The target is a tail fiber assembly protein from Aeromonas: MYKYDPESKGFYLTAIHGDNIPHTAVTLRLGDYERLVNGQSDQQEITMVDGYPVLQERPAPSAQQMAELMLTQLDIAAAGEIERLRPAVDGGYAKAIDIELLAQWQRYRYELPDVRSQPGWPEQPAWPPRPGDPATE

The starting antibody Fv, numbered sequentially along each chain: VH: QVQLVQSGAEVKKPGASVKVSCKASGYIIERYPDHWVRQAPGQGLEWMGRIIPKSGSTKYAPRLQDRVTMTRDTSTSTVYMELSSLRSEDTAVYYCARDQFLTMAYWGQGTTVTVSS VL: DVVMTQSPLSLPVTLGQPASISCKSSQSLLYLPLFYALNWFQQRPGQSPRRLIYWGSYRASGVPDRFSGSGSGTDFTLKISRVEAEDVGVYYCMQNLKLPQTFGQGTRLEIK

Predicted complex (target, then binder):
């Protein structure tokens, strides 16, 4: 007989754990141990509904969490483009288009943190256009 | 609350032109595109192009590039889509859509354009 | 052009049962880590399209939590955990990575 304890978030088996099972543990219905163990993922978590453990979708990220994640990813991508372009520009053998592109990425990255000061932050951020992105040019 | 309100239905003959307006109200991000998408009767959605209201920059679907023009009036927060040399297959509902977070978050009510002889 | 292929094109479902719609792109839609340029729209009969899911898996404001998007790269799925009568309509995926932006053919969801 399997039990699940919401405080320890652990599974227990009566035949193995005996008197060491927390008093808050809930007895599982037949087949639910396998469902709960195998169903946990990045998308699903165990939650208590009416005193019983069930799988539910993880909560959607907040507007703040989404906006900060996008900002972080945009900054990392901009840094990568700068590092890709800088050696040829510094070495004096870059094409004219790549000199301009490096300058555009450097300005873009410098302005990115200012997005937090916008009136629409974090629910409706107005991202600066990425260099070379035809969807926003 | 963002709203997009389009101009009314149009009936046109083949060879004519139609110009549909889309007025935006609410919190509008002028750097994000205004897209035009059409839907022929019983058919799916076809992207026609987009205009960026702040810059006036346009990009059009290659199939329509010769016949479509998008413009904007920043003083009234209105964008326009004009389709020339109309054919019967241009009969459709025409939607404007504005991005939020670089995706088509807000849609107009649609404008029915009927092209018939 | 990026080709978007939906399946099935017609999806009859019993009320309260789950539904699943597939969308496949002809090339990767990776925009940024955790952000895929794949969006899902619902069009109820006689209405404009409504955004359900954007950036691959993020649920739009006001969309019930029975809707979820998943997938990566070229393979994406829209799921409805329990279909309700108000879910009748046509569902479209769309890519916004490359111009021209392109839609799937649509999946018409009907109640049996």
């Amino acid at each position: 007989m399997y039990k699940y304890d919401p405080e320890s978030k652990g599974f227990y088996l009566t035949a193995i754990h005996g008197d060491n099972i927390p008093h808050t543990a809930v007895t599982l219905r037949l087949g639910d141990y396998e469902r709960l163990v195998n169903g946990q993922s990045d998308q699903q978590e165990i939650t208590m509904v009416d005193g019983y453990p069930v799988l539910q979708e993880r909560p959607a990220p907040s507007a703040q969490q989404m906006a900060e994640l996008m900002l972080t990813q945009l900054d990392i991508a901009a840094a990568g483009e700068i590092e890709r372009l800088r050696p040829a520009v510094d070495g004096g053998y870059a094409k004219a288009i790549d000199i301009e592109l490096l300058a555009q990425w450097q300005r873009y990255r410098y302005e990115l943190p200012d997005v937090r000061s916008q009136p629409g932050w974090p629910e409706q951020p107005a991202w600066p256009p990425r260099p070379g992105d035809p969807a926003t040019e | 609350q963002v709203q997009l309100v389009q101009s009314g239905a149009e009936v046109k003959k083949p060879g004519a032109s139609v110009k549909v307006s889309c007025k935006a109200s609410g919190y509008i991000i002028e750097r994000y595109p205004d897209h035009w998408v059409r839907q022929a009767p019983g058919q799916g959605l076809e992207w026609m192009g987009r205009i960026i209201p702040k810059s006036g920059s346009t990009k059009y679907a290659p199939r329509l590039q010769d016949r479509v023009t998008m413009t904007r009036d920043t003083s009234t927060s209105t964008v326009y889509m004009e389709l020339s040399s109309l054919r019967s297959e241009d009969t459709a509902v025409y939607y404007c859509a504005r991005d939020q977070f670089l995706t088509m978050a807000y849609w107009g009510q649609g404008t029915t354009v009927t092209v018939s002889s | 052009d990026v080709v978007m292929t939906q399946s099935p094109l017609s999806l009859p479902v019993t009320l309260g049962q789950p539904a699943s719609i597939s969308c496949k792109s002809s090339q990767s839609l990776l925009y940024l880590p955790l952000f895929y340029a794949l969006n899902w729209f619902q069009q109820r009969p006689g209405q404009s399209p409504r955004r359900l899911i954007y950036w691959g898996s993020y649920r739009a404001s006001g969309v019930p939590d029975r809707f979820s998007g998943s997938g990566s790269g070229t393979d994406f799925t829209l799921k409805i955990s329990r279909v309700e009568a108000e879910d009748v309509g046509v569902y479209y995926c769309m890519q916004n990575l490359k111009l021209p932006q392109t839609f799937g053919q649509g999946t018409r969801l009907e109640i049996k």

Structures and outcomes here are computed rather than measured, with each edit judged by how a structure prediction model scores the interface.

What does heavy p.Leu102Met do in CDR-H3? It is expected to help. Both side chains rest against target Thr136, and heavy Arg50 loses a hydrogen bond to the backbone of target Pro134, so the contacts do not explain the gain. The more flexible methionine may simply fit better. This variant becomes the baseline.

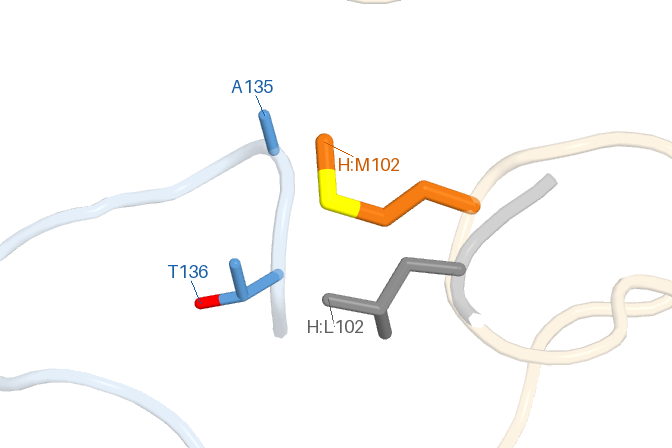
Heavy p.Leu102Met beside target Ala135 and Thr136, with the old side chain gray, the new one orange and target residues blue. Throughout, dashed lines are the polar contacts of just the one model drawn; the description keeps to bonds found in a majority of the models.

What about an aromatic ring in CDR-L3, through light p.Leu97Tyr? Predicted affinity is about the same. Leucine only grazes target Ala135, and tyrosine only grazes that residue and Pro134, probably too lightly to matter. The baseline keeps leucine.

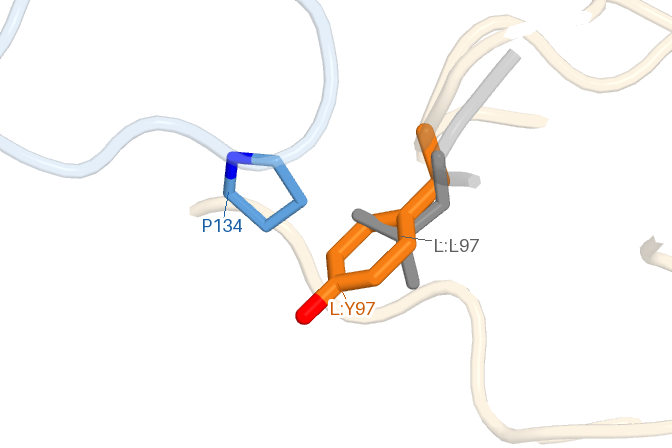
Light p.Leu97Tyr near target Pro134.

How does heavy p.Tyr32Leu fare in CDR-H1? It is computed to be favorable and is carried forward. Tyrosine hydrogen-bonds to the target backbone at Pro125 and Trp127, whereas leucine lies against target Gln124 and Ala126.

Its neighbors also adjust. Heavy Tyr27 trades packing against target Gln124 for a hydrogen bond from its own backbone, and gains packing and a hydrogen bond at target Pro119. Heavy Ile29 loses its packing, and heavy Arg31 its hydrogen bond, at target Ala126. The smaller side chain may let the whole loop settle better.

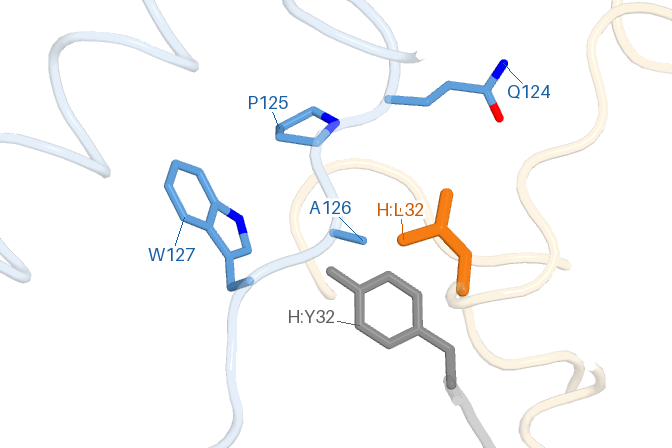
Heavy p.Tyr32Leu with target Gln124, Pro125, Ala126 and Trp127.

And if the ring returns without its hydroxyl, as heavy p.Leu32Phe? This is inferior by the score, so leucine stays. Phenylalanine keeps the contacts with target Gln124 and Ala126 and adds Pro125, but touching more need not mean fitting better. Since both aromatics trail leucine, a ring may be too bulky or rigid here.

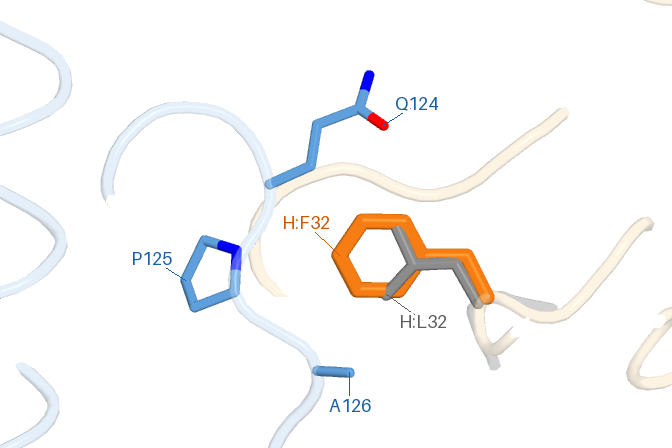
Heavy p.Leu32Phe against target Gln124, Pro125 and Ala126.

What comes of pairing light p.Phe35Leu with light p.Tyr36His in CDR-L1? Together they are predicted to stabilize the complex, and both join the baseline. Leucine retains the ring's contacts with target Leu69, Met70 and Gln73, a largely hydrophobic helical patch, but gives up Met66. Neither residue at light position 36 touches the target consistently.

Hydrogen bonds appear from heavy Lys59 to the backbone of target Pro134, from light Tyr31 to target Arg130, and from the light Leu34 backbone to target Gln73. These may underlie the gain, which cannot be assigned to either edit alone.

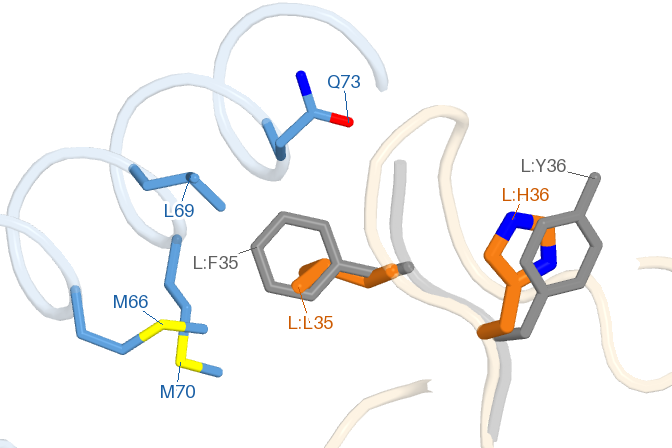
Light p.Phe35Leu and p.Tyr36His, with target Met66, Leu69, Met70 and Gln73.

Does a larger side chain in CDR-H1, heavy p.Ile29Phe, make a difference? It is computed to be roughly neutral. Isoleucine now sits against target Gly120 and Gln124, while phenylalanine meets Gln118, Pro119 and Ala126 on the same target loop. The trade seems even, and isoleucine remains.

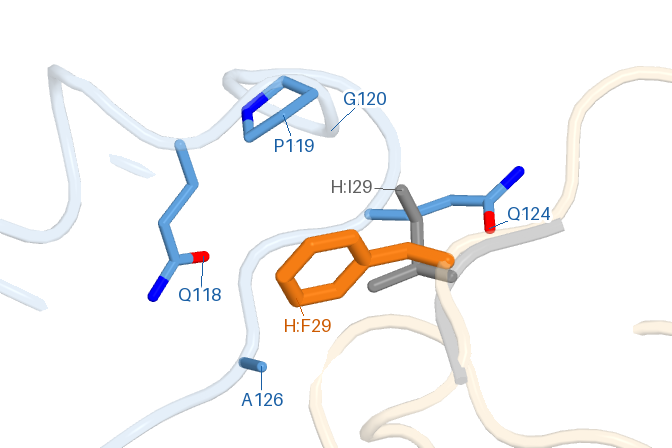
Heavy p.Ile29Phe among target Gln118, Pro119, Gly120, Gln124 and Ala126.

What happens when light p.Arg59Tyr removes a charge from CDR-L2? Predicted affinity hardly moves, and the baseline stands. Tyrosine preserves the contact with target Ala60 but lacks arginine's hydrogen bond to the backbone of target Arg58, suggesting that this bond contributes little.

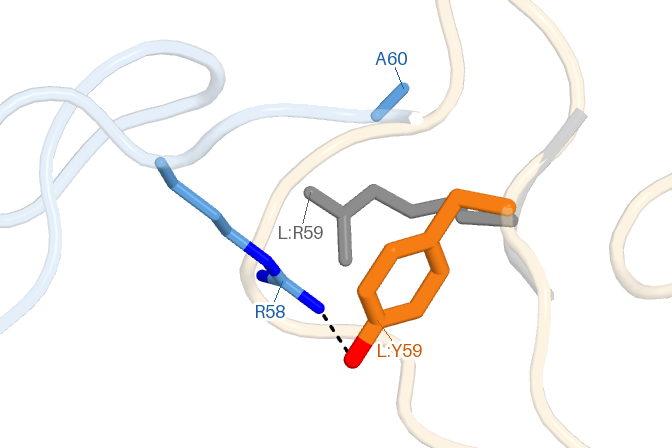
Light p.Arg59Tyr with target Arg58 and Ala60, the old binder overlaid on the new pose.

How about editing both third loops, with heavy p.Gln100Asn and light p.Leu99Tyr? Predicted affinity is much lower, and neither edit is kept. The shorter amide hydrogen-bonds to the target backbone at Pro125 and Trp127 instead of Glu123, and touches Ala126. Light Leu99 rests on target Ala135, but its replacement finds no steady partner.

The binder also shifts. Heavy Tyr27 loses its hydrogen bonds to target Pro119 and Gln124 and picks up contacts with Gln118 and Ala126, while heavy Ile29 leaves target Gly120 for Ala126. The original pair may hold a better alignment, though this trial cannot separate their roles.

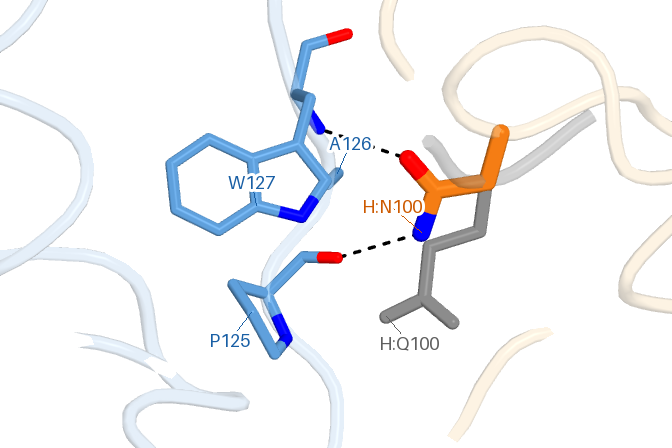
Heavy p.Gln100Asn with target Pro125, Ala126 and Trp127, the old binder overlaid on the new pose.

What follows from heavy p.Phe101Pro in CDR-H3 plus light p.Tyr58Phe in CDR-L2? The pair is predicted to destabilize the complex severely and is dropped. In the baseline, heavy Phe101 bridges target Ala63, Met66, Ala67 and Met70 on the helix and Pro125 on the loop, while light Tyr58 touches target Pro61, Met66 and Leu69. The variant cannot be placed reliably, so its contacts are unknown. Proline removes the bridging ring and constrains the backbone, a plausible cause, but the lost light-chain hydroxyl could also matter.

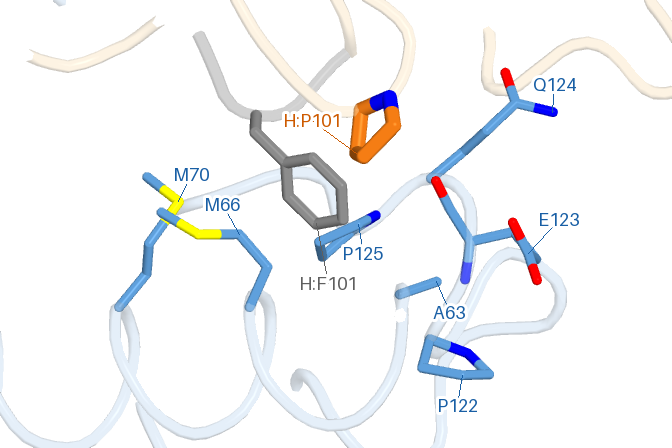
Heavy p.Phe101Pro laid onto the earlier pose, with target Ala63, Met66, Met70 and Pro122 through Pro125.

What if heavy p.Leu32Met accompanies heavy p.Phe101Ser? This is expected to hurt greatly, so the baseline holds. The modelled placement is again too uncertain to show whether methionine keeps leucine's contacts with target Gln124 and Ala126. Small, polar serine is unlikely to fill the ring's hydrophobic site. Both trials replacing heavy Phe101 point to its importance, although neither isolates it.

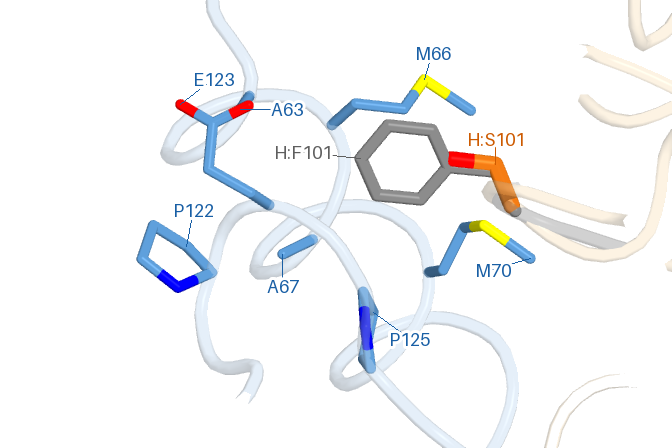
Heavy p.Phe101Ser laid onto the earlier pose, with target Ala63, Met66, Ala67, Met70, Pro122, Glu123 and Pro125.

Does the extra methyl of heavy p.Ser55Thr matter in CDR-H2? By the score, the variant is about level with the baseline and is not adopted. Neither side chain engages the target steadily, which probably explains the indifference.

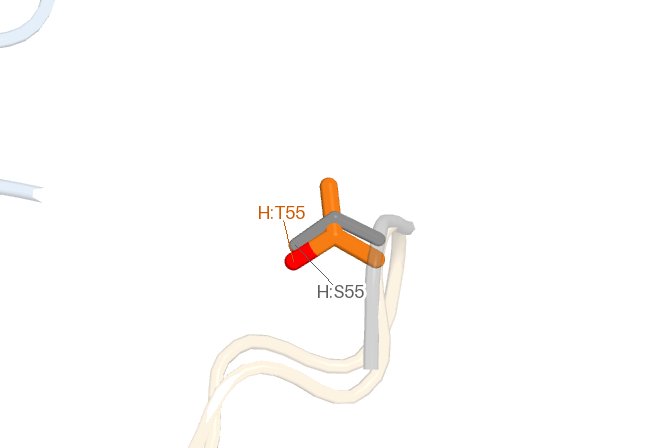
Heavy p.Ser55Thr, with no target residue near enough to draw.

How does the design take heavy p.Tyr27His in CDR-H1 together with light p.Tyr54Leu in the framework? The computed effect is near neutral, and both tyrosines stay. Histidine loses the hydrogen bond to target Pro119 and the packing against Pro119 and Gly120, yet its backbone still bonds to target Gln124. Leucine maintains the contact with target Met66. The surviving interactions may be enough.

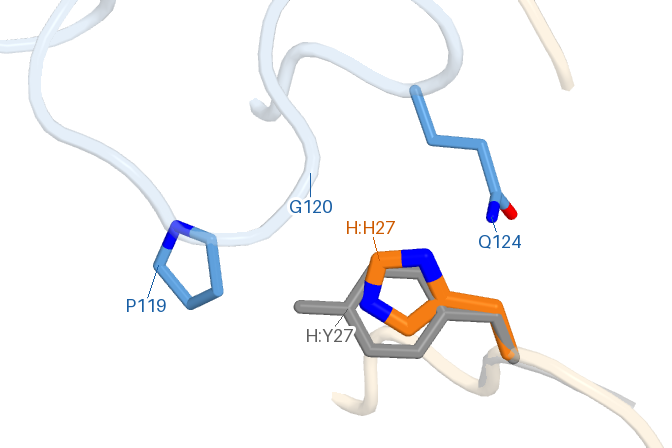
Heavy p.Tyr27His near target Pro119, Gly120 and Gln124.

What does a polar edit in CDR-H1, heavy p.Ile29Asn, bring? Little change is predicted, and the baseline is retained. A hydrogen bond to the backbone of target Gln124 replaces packing against Gly120 and Gln124. Heavy Tyr27 moves a hydrogen bond from target Pro119 to Gly120 and leans on Gln124, and heavy Lys59 forms a salt bridge with target Glu137. These changes apparently balance out.

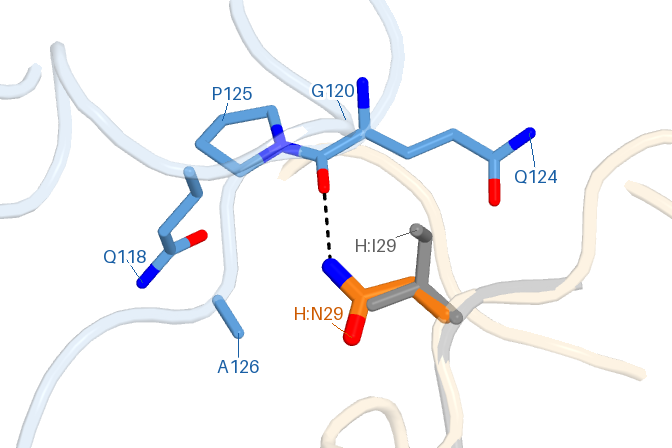
Heavy p.Ile29Asn with target Gln118, Gly120, Gln124, Pro125 and Ala126.

And replacing a CDR-H2 proline, with heavy p.Pro53Leu? Predicted affinity stays much the same, so the edit is left out. Neither residue holds a target contact, but heavy Arg50, Ser57 and Lys59 lose hydrogen bonds to the target backbone at Ala135, Glu137 and Pro134. Perhaps in compensation, light Ser57 hydrogen-bonds to target Gln43 and light Ser68 touches target Glu57.

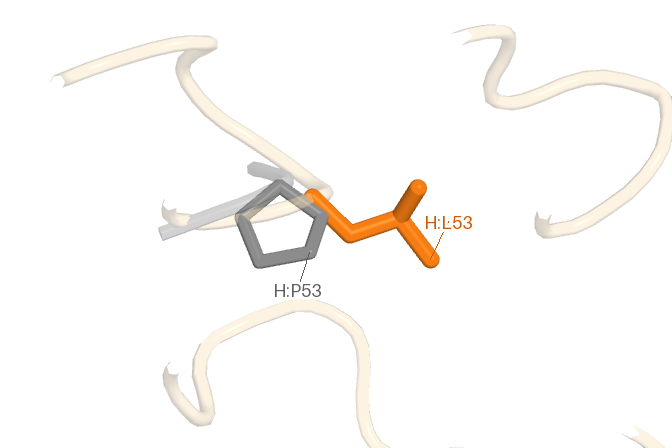
Heavy p.Pro53Leu, with no target residue within drawing range.

The best design, far superior to the start by the score, carries heavy p.Tyr32Leu and p.Leu102Met with light p.Phe35Leu and p.Tyr36His: VH: QVQLVQSGAEVKKPGASVKVSCKASGYIIERLPDHWVRQAPGQGLEWMGRIIPKSGSTKYAPRLQDRVTMTRDTSTSTVYMELSSLRSEDTAVYYCARDQFMTMAYWGQGTTVTVSS VL: DVVMTQSPLSLPVTLGQPASISCKSSQSLLYLPLLHALNWFQQRPGQSPRRLIYWGSYRASGVPDRFSGSGSGTDFTLKISRVEAEDVGVYYCMQNLKLPQTFGQGTRLEIK

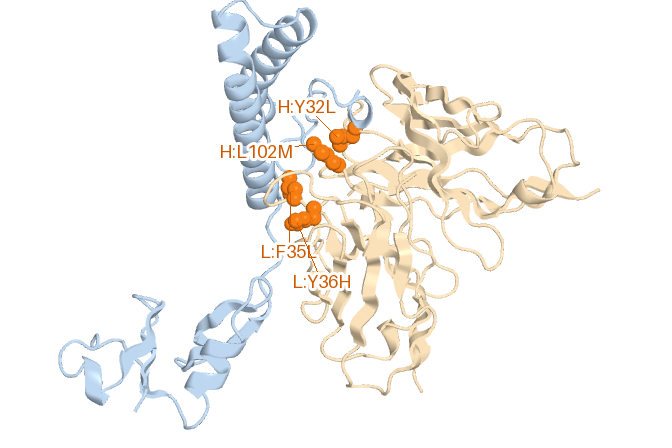
The whole final complex, with the target pale blue, the binder pale orange and side chains that differ from the start as orange spheres.

What, then, does this target want? The predictions favor hydrophobic cover for the target helix around Met66, Leu69 and Met70. Heavy Phe101 appears central, supported by light Leu35, Trp55 and Tyr58. At heavy position 102 they favor methionine, which reaches target Met70 and Trp127 in the best design. Beside target Gln124 and Ala126, heavy position 32 does better with leucine than with tyrosine or phenylalanine.

The predictions also favor keeping heavy Gln100, whose amide reaches the backbone of target Glu123, together with light Leu99 against target Ala135. They caution against proline or serine at heavy position 101, though both lessons rest on paired edits. Heavy position 29 tolerates aliphatic, aromatic and polar side chains, and edits at the fringe of the interface offer little predicted gain.